# Antibody Fv mutants against a RelE/StbE family toxin

The target is an addiction module toxin of the RelE/StbE family, from Dethiosulfovibrionaceae. The site in question is a patch of strands and the loops beside it.

Target sequence: MDWTIEWSERSLKDLQSLEKQVRNRVYSYLDVISKLPNPRLRGRSLTGNLDEYWRYRIGDYRVICDIQDNRLIVLILQVGHRRDIYKRRSLMR

Starting Fv: VH: QVQLKESGPGLVAPSQSLSITCTVSGFSLTSYNINWVRQPPEKGLEWLGMIIFFGRTKYNSALKSRLSITKDNSKSQVFLKMNSLQTDDTARYYCAMSDDDISADYWGQGTLVTVSA VL: NIMMTQSPSSLAVSAGEKVTMSCKSSQSLFSPNSGKIALAWYQQKPGQSPKLLIYWVSTRASGVPDRFTGSGSGTDFTLTINSVQTEDLAVYYCHQDYKGETFGGGTKLEIK

In silico complex, binder last:
Amino acid sequence: MDWTIEWSERSLKDLQSLEKQVRNRVYSYLDVISKLPNPRLRGRSLTGNLDEYWRYRIGDYRVICDIQDNRLIVLILQVGHRRDIYKRRSLMR
Amino acid sequence: QVQLKESGPGLVAPSQSLSITCTVSGFSLTSYNINWVRQPPEKGLEWLGMIIFFGRTKYNSALKSRLSITKDNSKSQVFLKMNSLQTDDTARYYCAMSDDDISADYWGQGTLVTVSA
Amino acid sequence: NIMMTQSPSSLAVSAGEKVTMSCKSSQSLFSPNSGKIALAWYQQKPGQSPKLLIYWVSTRASGVPDRFTGSGSGTDFTLTINSVQTEDLAVYYCHQDYKGETFGGGTKLEIK
């Protein structure tokens, strides 16, 4: 059973702004995710009020998504670089 | 240096709309959430809603019909709009930064909004 | 909606004393997805904005002195200040962010 990767308008713009080699890594990672029986076997949820959303880490980038079980869809909401965080929280997640 | 500063109208007449701007520096609005919290004079804290770093919003269900939160990432600004103000909407309005793990830990100084005829 | 009930509403102690205050939620704050309990404590000193003290029940925020400890399980949570200092004069709020976000009514701490 395969999951369908869909992209929001915002995430398509994010994807198009990546260097080709980074974009290819994101595609390769999400191809693996799409073939898992449960896309939650990788990554982790956001916490608290946001725990309905899922996060994958791909090198220095993070991919935020909305996993829609009833449609077998992983909707990509944002792709972004992790390094715009100043050191205040020491977050590695 | 993380900073948040609220800018609002001060005094608003009943039935009018409130607009408050949160201007942030030291972080990107594409990486952190902004929460809106209010505090009536000599009373407790009430969460109003948030705009999540990837652009979706969440609202306090009791106030949702009157609230709109938007942002401009390039200007580092977040906007709160609240319609149909009444005198019990008089409060200090705060914006506060959170992420996908840690509760809101950087707060603005707040701006006082008084709703009076 | 998850209700948050704090007790006592106020208390006064001498500097150096141990203080405990209670927070109860109307339902569990445990997220199966994240594995975290979405309970935090805030300190608000007179005329100041709230300051995060504790998140995930017991994790101290950066720069918070170790005299502040959080504990609890289920729906019952406690903030403890082991040796109260004069600068701890504040209202303390518990907070949940599991379903929506809700603050408790606050506990006002005064120093005799």
């Amino acid at each position: 059973m395969d999951w369908t990767i869909e992209w929001s308008e915002r995430s398509l713009k994010d994807l198009q702004s990546l260097e080709k080699q980074v974009r290819n890594r994101v595609y390769s990672y999400l191809d693996v995710i799409s073939k898992l029986p449960n896309p939650r076997l990788r990554g982790r949820s956001l916490t608290g009020n946001l725990d309905e959303y899922w996060r994958y880490r791909i090198g220095d980038y993070r991919v935020i998504c909305d996993i829609q079980d009833n449609r077998l869809i992983v909707l990509i909401l944002q792709v972004g670089h992790r390094r715009d965080i100043y050191k205040r929280r020491s977050l590695m997640r | 240096q993380v900073q948040l500063k609220e800018s609002g109208p001060g005094l608003v007449a009943p039935s009018q709309s409130l607009s408050i701007t949160c201007t942030v520096s030291g972080f990107s609005l594409t990486s952190y959430n902004i929460n809106w919290v209010r505090q009536p004079p000599e009373k407790g804290l009430e969460w109003l809603g948030m705009i999540i770093f990837f652009g979706r919003t969440k609202y306090n269900s009791a106030l949702k019909s009157r609230l709109s939160i938007t942002k401009d990432n390039s200007k580092s600004q977040v906007f709160l709009k609240m319609n149909s103000l009444q005198t019990d909407d008089t409060a200090r309005y705060y914006c506060a930064m959170s992420d996908d793990d840690i509760s809101a830990d950087y707060w603005g100084q707040g701006t006082l909004v008084t709703v009076s005829a | 909606n998850i209700m948050m009930t704090q007790s006592p509403s106020s208390l006064a102690v001498s500097a150096g004393e141990k203080v405990t205050m209670s927070c109860k939620s109307s339902q569990s704050l445990f997220s199966p997805n994240s594995g975290k309990i979405a309970l935090a404590w805030y300190q608000q000193k007179p005329g100041q904005s709230p300051k995060l003290l504790i998140y995930w029940v017991s994790t101290r925020a950066s720069g918070v002195p170790d005299r502040f400890t959080g504990s609890g399980s289920g729906t019952d949570f406690t903030l403890t200040i082991n040796s109260v200092q004069t600068e701890d004069l504040a209202v303390y709020y518990c907070h949940q962010d599991y379903k929506g976000e809700t603050f408790g009514g606050g506990t006002k701490l005064e120093i005799k």

Residues are numbered sequentially along each chain, without an antibody numbering scheme. Every structure here is predicted, and every binding outcome is computed from those models rather than measured.

The target's strands present Arg55, Ile64, Asp66, Leu77 and Gln78. Beside them lie its loop from Ser45 to Tyr53 and its C-terminal tail, which includes Tyr86, Arg88 and Leu91. Each mutant is made from the parent sequence, meaning the best design so far, initially the starting Fv.

## The strand patch and the neighbouring loop

Once VH G26A, F53Y and Y106W and VL N33D are introduced, the predicted interaction with the target weakens. VH Phe53, in CDR-H2, rests against target Leu46, Arg62, Ile64 and Gln78, whereas tyrosine keeps only Ile64 and Gln78. In CDR-L1, VL Asp33 loses the hydrogen bonds that asparagine makes with target Ser45 and Asp51, perhaps because like charges repel. VH Ala26 stays off the target and VH Trp106 reaches target Met92, while VH Asp101 loses its salt bridge to target Arg55. No single swap can be blamed, and none is kept.

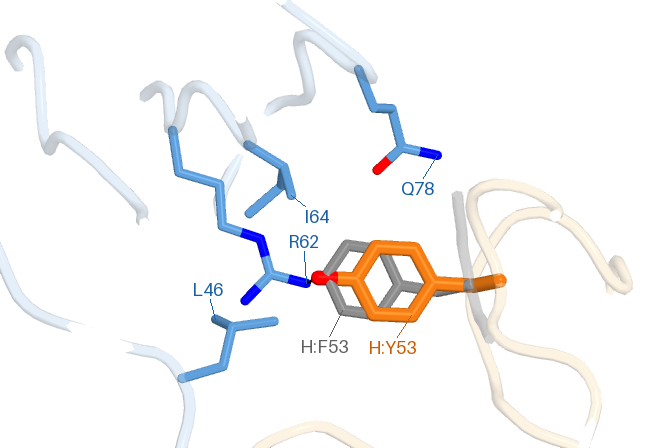
VH F53Y, with the old side chain in gray, the new one in orange and target Leu46, Arg62, Ile64 and Gln78 in blue. Only one of the repeated predictions is pictured each time, with dashes for its possible hydrogen bonds; the discussion ignores those that don't recur across predictions.

Note on VH F54V, D100N and D105Y with VL S31P: predicted affinity falls sharply, and the mutant cannot be placed reliably on the target. In the parent, VH Phe54 covers target Tyr53, Ile64, Leu77 and Gln78. The CDR-H3 acids VH Asp100 and Asp105 pair with target Arg55 and Arg88 respectively, and VL Ser31 hydrogen-bonds to target Asp51. The swaps remove a ring, both charges and a hydroxyl together, so any of them may contribute.

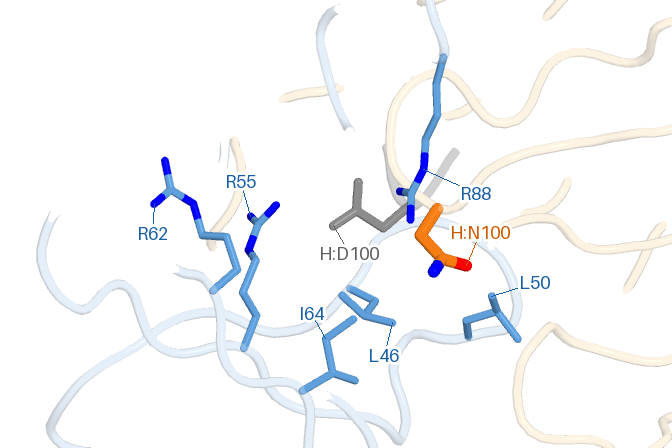
VH D100N among target Leu46, Leu50, Arg55, Arg62, Ile64 and Arg88.

Binding is modelled for the mutant with VH K58S and VL Y98S, and the result is a large loss relative to the parent sequence. VH Lys58, in CDR-H2, lies along target Asn49 and Leu50, hydrogen-bonds to the Asn49 backbone and forms a salt bridge with target Glu52. Serine has neither the reach nor the charge for this. VL Tyr98 only grazes the same loop, making the lysine the likelier cause, though the mutant gives no dependable structure to check.

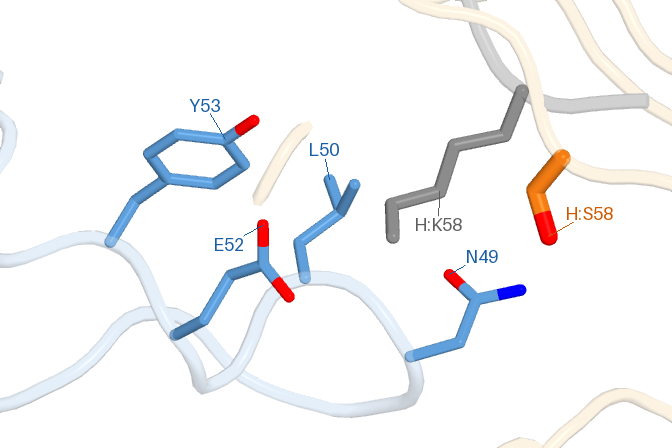
VH K58S beside target Asn49, Leu50, Glu52 and Tyr53.

In comparison to the parent sequence, the binder carrying VH F53P shows a large loss of predicted affinity. Its position on the target becomes uncertain. Proline removes the ring that contacts target Leu46 and Ile64, and it also restricts the backbone, so both lost packing and a distorted CDR-H2 are plausible causes.

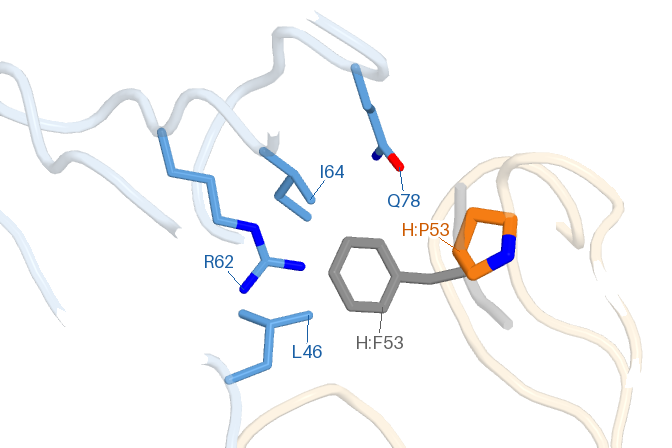
VH F53P with target Leu46, Arg62, Ile64 and Gln78.

Upon VH Y32I, K58Y, D99L and Y106R, the complex is predicted to form much less readily. No trustworthy arrangement emerges. Tyrosine cannot replace the charge pairing of VH Lys58 with target Glu52, nor leucine that of VH Asp99 with target Arg89. VH Tyr32 and Tyr106 only brush the target's tail in the parent, but their swaps may contribute too.

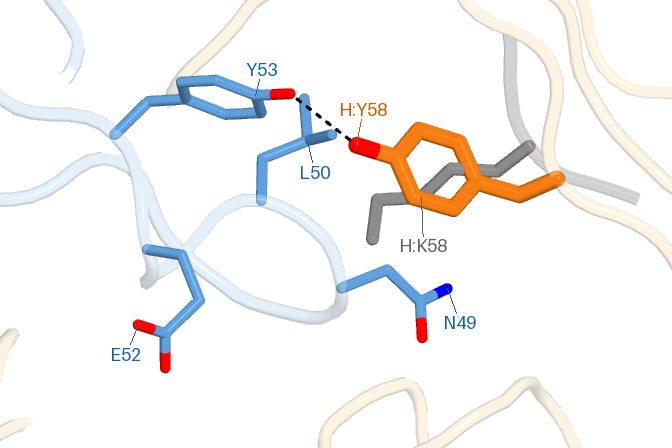
VH K58Y near target Asn49, Leu50, Glu52 and Tyr53.

Once VH K58G and S98F are introduced, the predicted interaction weakens greatly, and the model finds no convincing fit. Glycine removes the side chain that reaches target Asn49 and Glu52. VH Ser98 has no lasting target contact, although a bulky ring there could disturb CDR-H3. Every mutant lacking VH Lys58 fares badly, which suggests that the lysine matters, but none changes it alone.

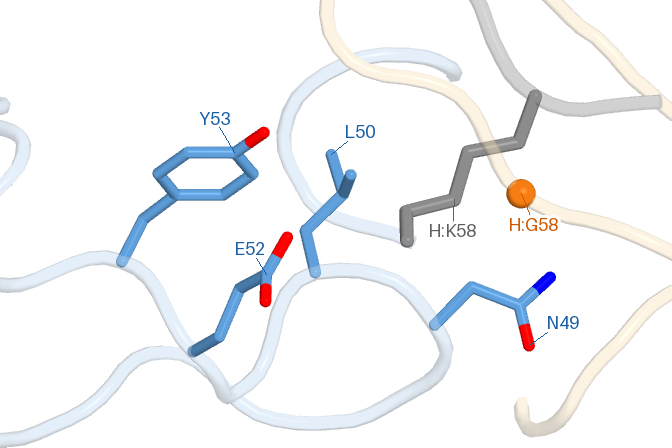
VH K58G with target Asn49, Leu50, Glu52 and Tyr53.

Note on VH R56K: this swap greatly weakens predicted affinity and leaves the complex poorly defined. In CDR-H2, VH Arg56 lies against target Tyr53 and Leu77 and forms a salt bridge with target Asp66. Lysine is also positive, so charge alone appears insufficient. Arginine's flat guanidinium group probably suits a spot where it can both rest on neighbouring side chains and hydrogen-bond to a carboxylate.

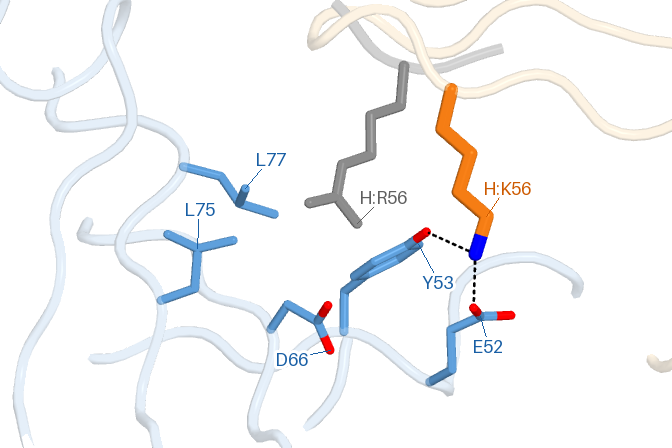
VH R56K among target Glu52, Tyr53, Asp66, Leu75 and Leu77.

Binding is modelled for the mutant with VH F27L and S98T and VL S31Y and G100R, and the result is a steep loss relative to the parent sequence. Neither VH position holds a steady target contact in the parent. VL Ser31, however, hydrogen-bonds to target Asp51, and the backbone of VL Gly100 to target Asn49. Large side chains at these VL positions may crowd the target loop, though no reliable model of the mutant confirms this.

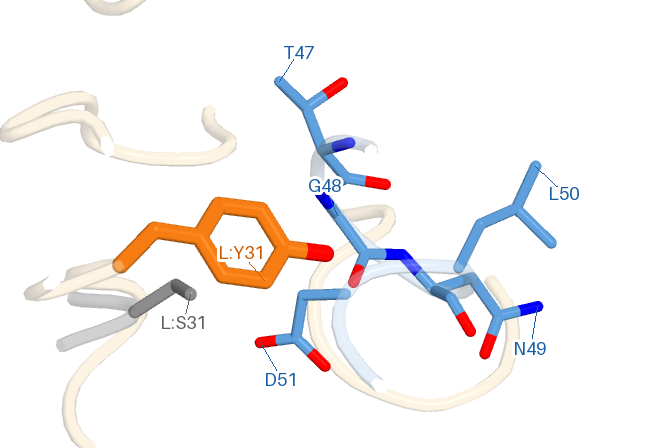
VL S31Y laid onto the parent's pose, with the target loop from Thr47 to Asp51.

## The C-terminal tail and the adjoining strands

In comparison to the parent sequence, the binder carrying VH S31D and D99N shows about the same predicted affinity. In CDR-H1, VH Ser31 hydrogen-bonds to target Asp84, while aspartate instead forms salt bridges with target Arg62 and Arg83. VH Asn99 gives up the bridge to target Arg89, and VH Met97 and Asp105 lose their contacts with target Arg88. The gains and losses seem to cancel, and the parent is retained.

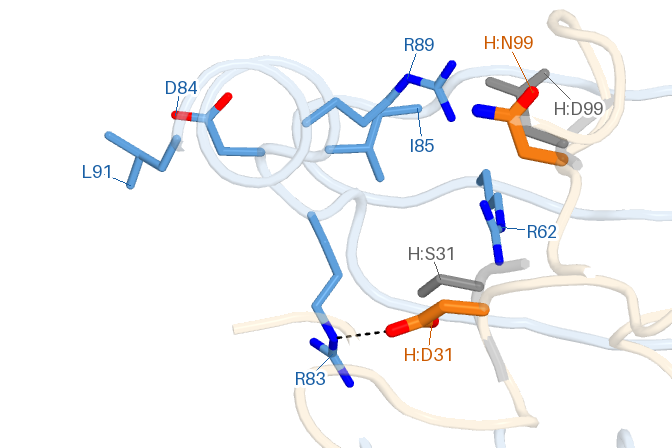
VH S31D and D99N with target Arg62, Arg83, Asp84, Ile85, Arg89 and Leu91.

Upon VH F54K, the complex is predicted to form far less readily, with no settled binding geometry. The parent's ring covers a largely nonpolar patch made by target Tyr53, Ile64 and Leu77. Lysine offers less flat surface and brings a charge that is probably costly to bury there.

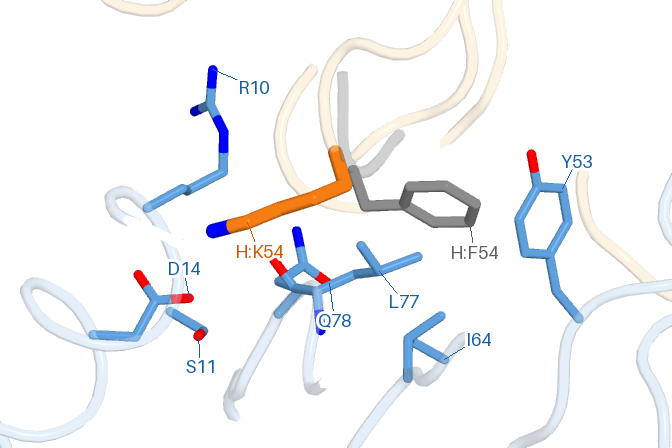
VH F54K laid onto the parent's pose, with target residues including Tyr53, Ile64, Leu77 and Gln78.

Once VH F54S and D105F are introduced, the predicted interaction weakens severely, and the binder's placement is again unreliable. Serine is likely too small and polar to cover the nonpolar patch, and VH Phe105 cannot form a salt bridge with target Arg88. The effects are not separated, but the results with valine, lysine and serine all fit a need for a large nonpolar side chain at VH position 54.

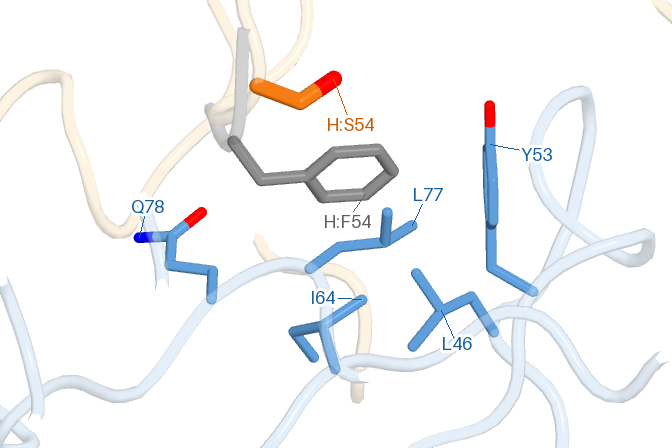
VH F54S beside target Leu46, Tyr53, Ile64, Leu77 and Gln78.

Note on VH G26S, S98Y and I102L with VL E101P: predicted affinity stays about as it is. The binder shifts, and VH Leu102 contacts target Leu91 where isoleucine contacts target Arg89. VL Pro101 settles against target Asn49, which also gains a hydrogen bond from VL Asp97. Against this, VH Asp100 loses its contact with target Leu46 and a backbone hydrogen bond with target Thr47, and VH Met97 leaves target Arg88. VH Ser26 and Tyr98 make little or no contact. The starting Fv remains the parent.

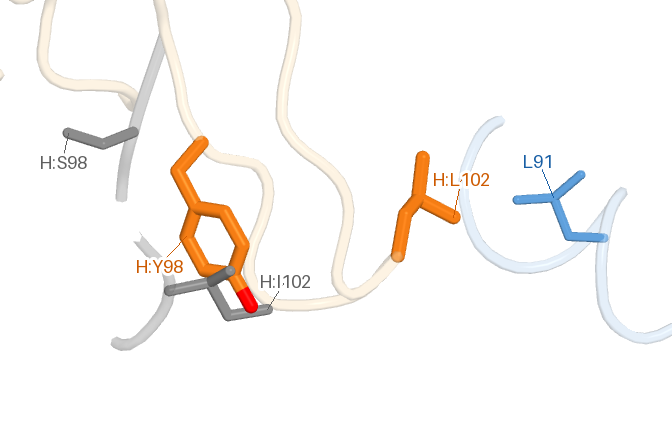
VH I102L and S98Y with target Leu91, the parent laid onto the mutant's pose.

## Around target Thr47, Arg55 and Asp66

Binding is modelled for the mutant with VH F27W and D101N, and the result is a gain over the parent sequence. In CDR-H1, VH Phe27 has no steady target contact, while the larger tryptophan reaches target Leu91. VH Asn101 only skims target Thr47, giving up aspartate's hydrogen bond there and its salt bridges to target Arg44 and Arg55. VH Asp100 also loses a backbone hydrogen bond with target Thr47. The contacts do not readily explain the gain, and neither swap is isolated. Both enter the parent sequence.

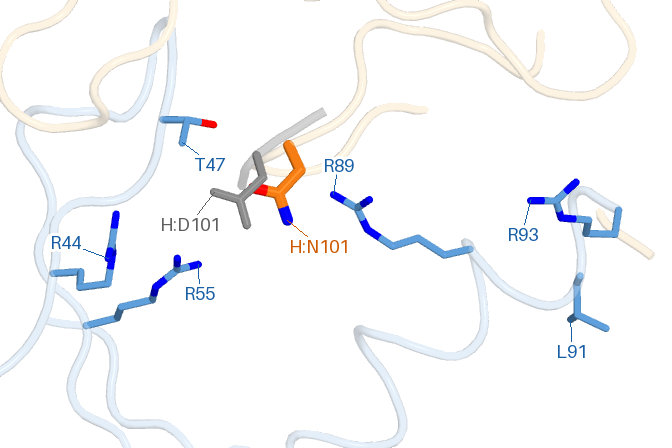
VH D101N with target Arg44, Thr47, Arg55, Arg89, Leu91 and Arg93.

In comparison to this new parent, the binder carrying VH R56I shows a large loss of predicted affinity. It has no well-defined position on the target. Isoleucine is short and uncharged, so it cannot pair with target Asp66 and may not span target Tyr53 and Leu77 as arginine does. Together with the lysine result, this suggests that the site needs both arginine's charge and its shape.

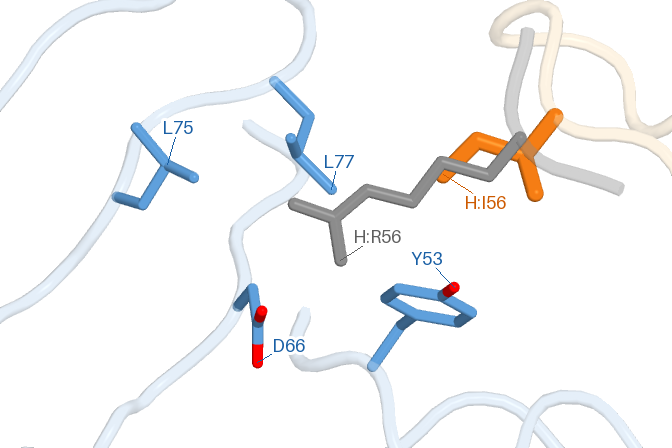
VH R56I beside target Tyr53, Asp66, Leu75 and Leu77.

Upon VH D100N and VL S62N, the complex is predicted to form much less readily. VH Asn100 keeps a backbone hydrogen bond to target Thr47, but loses the salt bridge to target Arg55 and the contact with target Leu46. CDR-H2 loosens too, with VH Phe53 leaving target Leu46 and Arg62, and VH Arg56 leaving target Leu77. VL position 62 only grazes target Arg93 with either residue, so the missing VH charge is the likelier cause. Neither swap is kept.

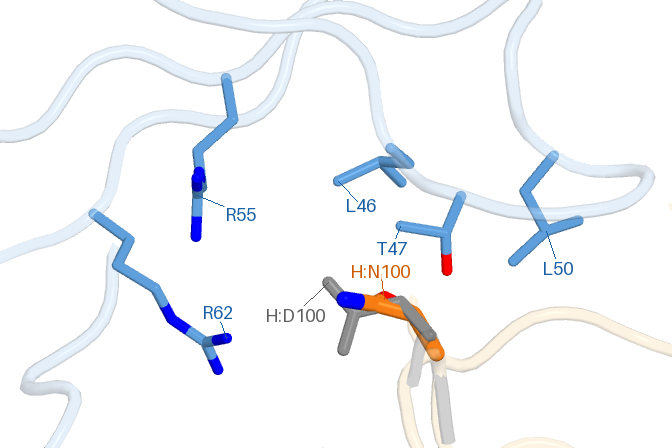
VH D100N among target Leu46, Thr47, Leu50, Arg55 and Arg62.

## CDR-L3 and the VH loops

Once VL D97V is introduced, the predicted interaction with the target strengthens. This CDR-L3 residue makes a backbone-to-backbone hydrogen bond with target Asn49 before and after the swap. Nearby, VL Glu101 gains a hydrogen bond to target Asn49 as VL Gly100 loses one, and VL Asn33 comes against target Asp51. Removing a negative charge near a loop that carries target Asp51 and Glu52 may help, though the contacts do not establish this. The swap is carried forward.

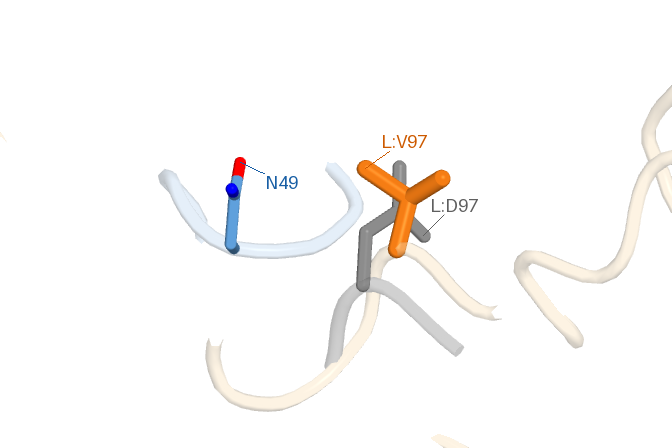
VL D97V next to target Asn49.

Note on VH W27F, N33S, D99T and I102T: predicted affinity improves. The binder shifts, and VH Thr99 rests on target Tyr86 in place of aspartate's salt bridge with target Arg89. VH Asp105 regains its bridge to target Arg88, and VH Met50 its contact with target Leu50, while VH Phe53 leaves target Arg62 and VH Asp100 loses some hydrogen bonding to target Thr47. VH Ser33 and Thr102 make little or no contact.

VH Trp27, which touches target Arg83 in this parent, reverts to a phenylalanine with no steady contact, so tryptophan appears dispensable in this setting. Better overall seating may explain the gain, which belongs to the set as a whole. This mutant becomes the parent sequence.

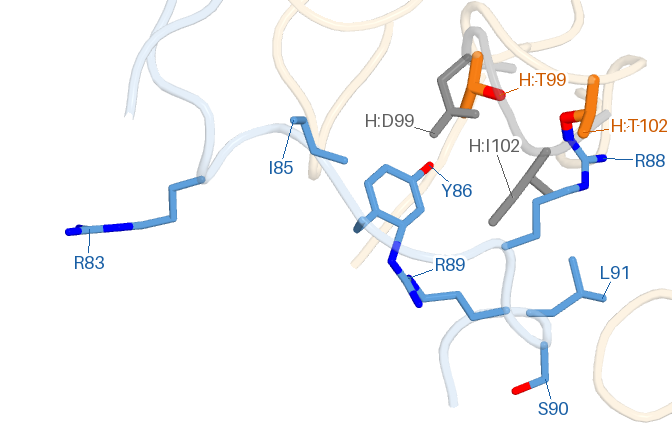
VH I102T and D99T with target residues including Tyr86, Arg88, Arg89 and Leu91.

Binding is modelled for the mutant with VH F53N and F54P, and the result is a large loss relative to the parent sequence. No credible bound arrangement remains. The swaps remove both rings that cover target Leu46, Tyr53, Ile64 and Leu77, and proline may also bend CDR-H2. The parent stands.

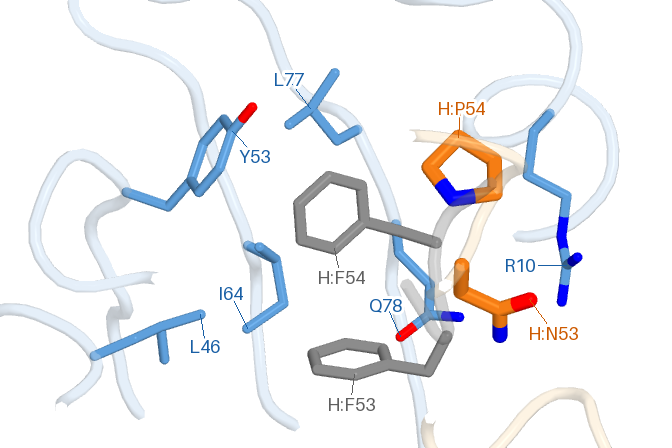
VH F53N and F54P laid onto the parent's pose, with target Arg10, Leu46, Tyr53, Ile64, Leu77 and Gln78.

## The whole interface

The best design overall carries VH N33S, D99T, D101N and I102T and VL D97V. It is predicted to bind far better than the starting Fv, and its interface is modelled with confidence.

Final Fv: VH: QVQLKESGPGLVAPSQSLSITCTVSGFSLTSYSINWVRQPPEKGLEWLGMIIFFGRTKYNSALKSRLSITKDNSKSQVFLKMNSLQTDDTARYYCAMSTDNTSADYWGQGTLVTVSA VL: NIMMTQSPSSLAVSAGEKVTMSCKSSQSLFSPNSGKIALAWYQQKPGQSPKLLIYWVSTRASGVPDRFTGSGSGTDFTLTINSVQTEDLAVYYCHQVYKGETFGGGTKLEIK

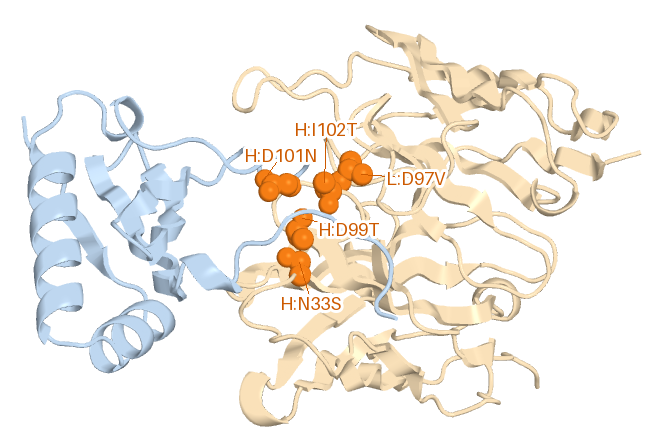
The final complex, with the target in pale blue, the binder in pale orange and side chains that differ from the start as orange spheres.

The predictions favor an interface built around CDR-H2. VH Phe53 and Phe54 supply nonpolar rings for the patch around target Ile64, and VH position 56 calls for arginine opposite target Asp66. Single swaps support each of these. Combined swaps point, less firmly, to a long, positive VH Lys58 for target Glu52 and a negative VH Asp100 for target Arg55.

Along the target loop, the models favor valine over aspartate at VL position 97, and appear to prefer small residues at VL positions 31 and 100. There is more freedom at VH positions 99, 101 and 102, where neutral polar side chains serve in the best design, so not every salt bridge needs preserving. The predictions argue against proline or a charged or small polar residue in the phenylalanine pair, against replacing VH Arg56 even with lysine, and against neutralizing VH Lys58 or Asp100.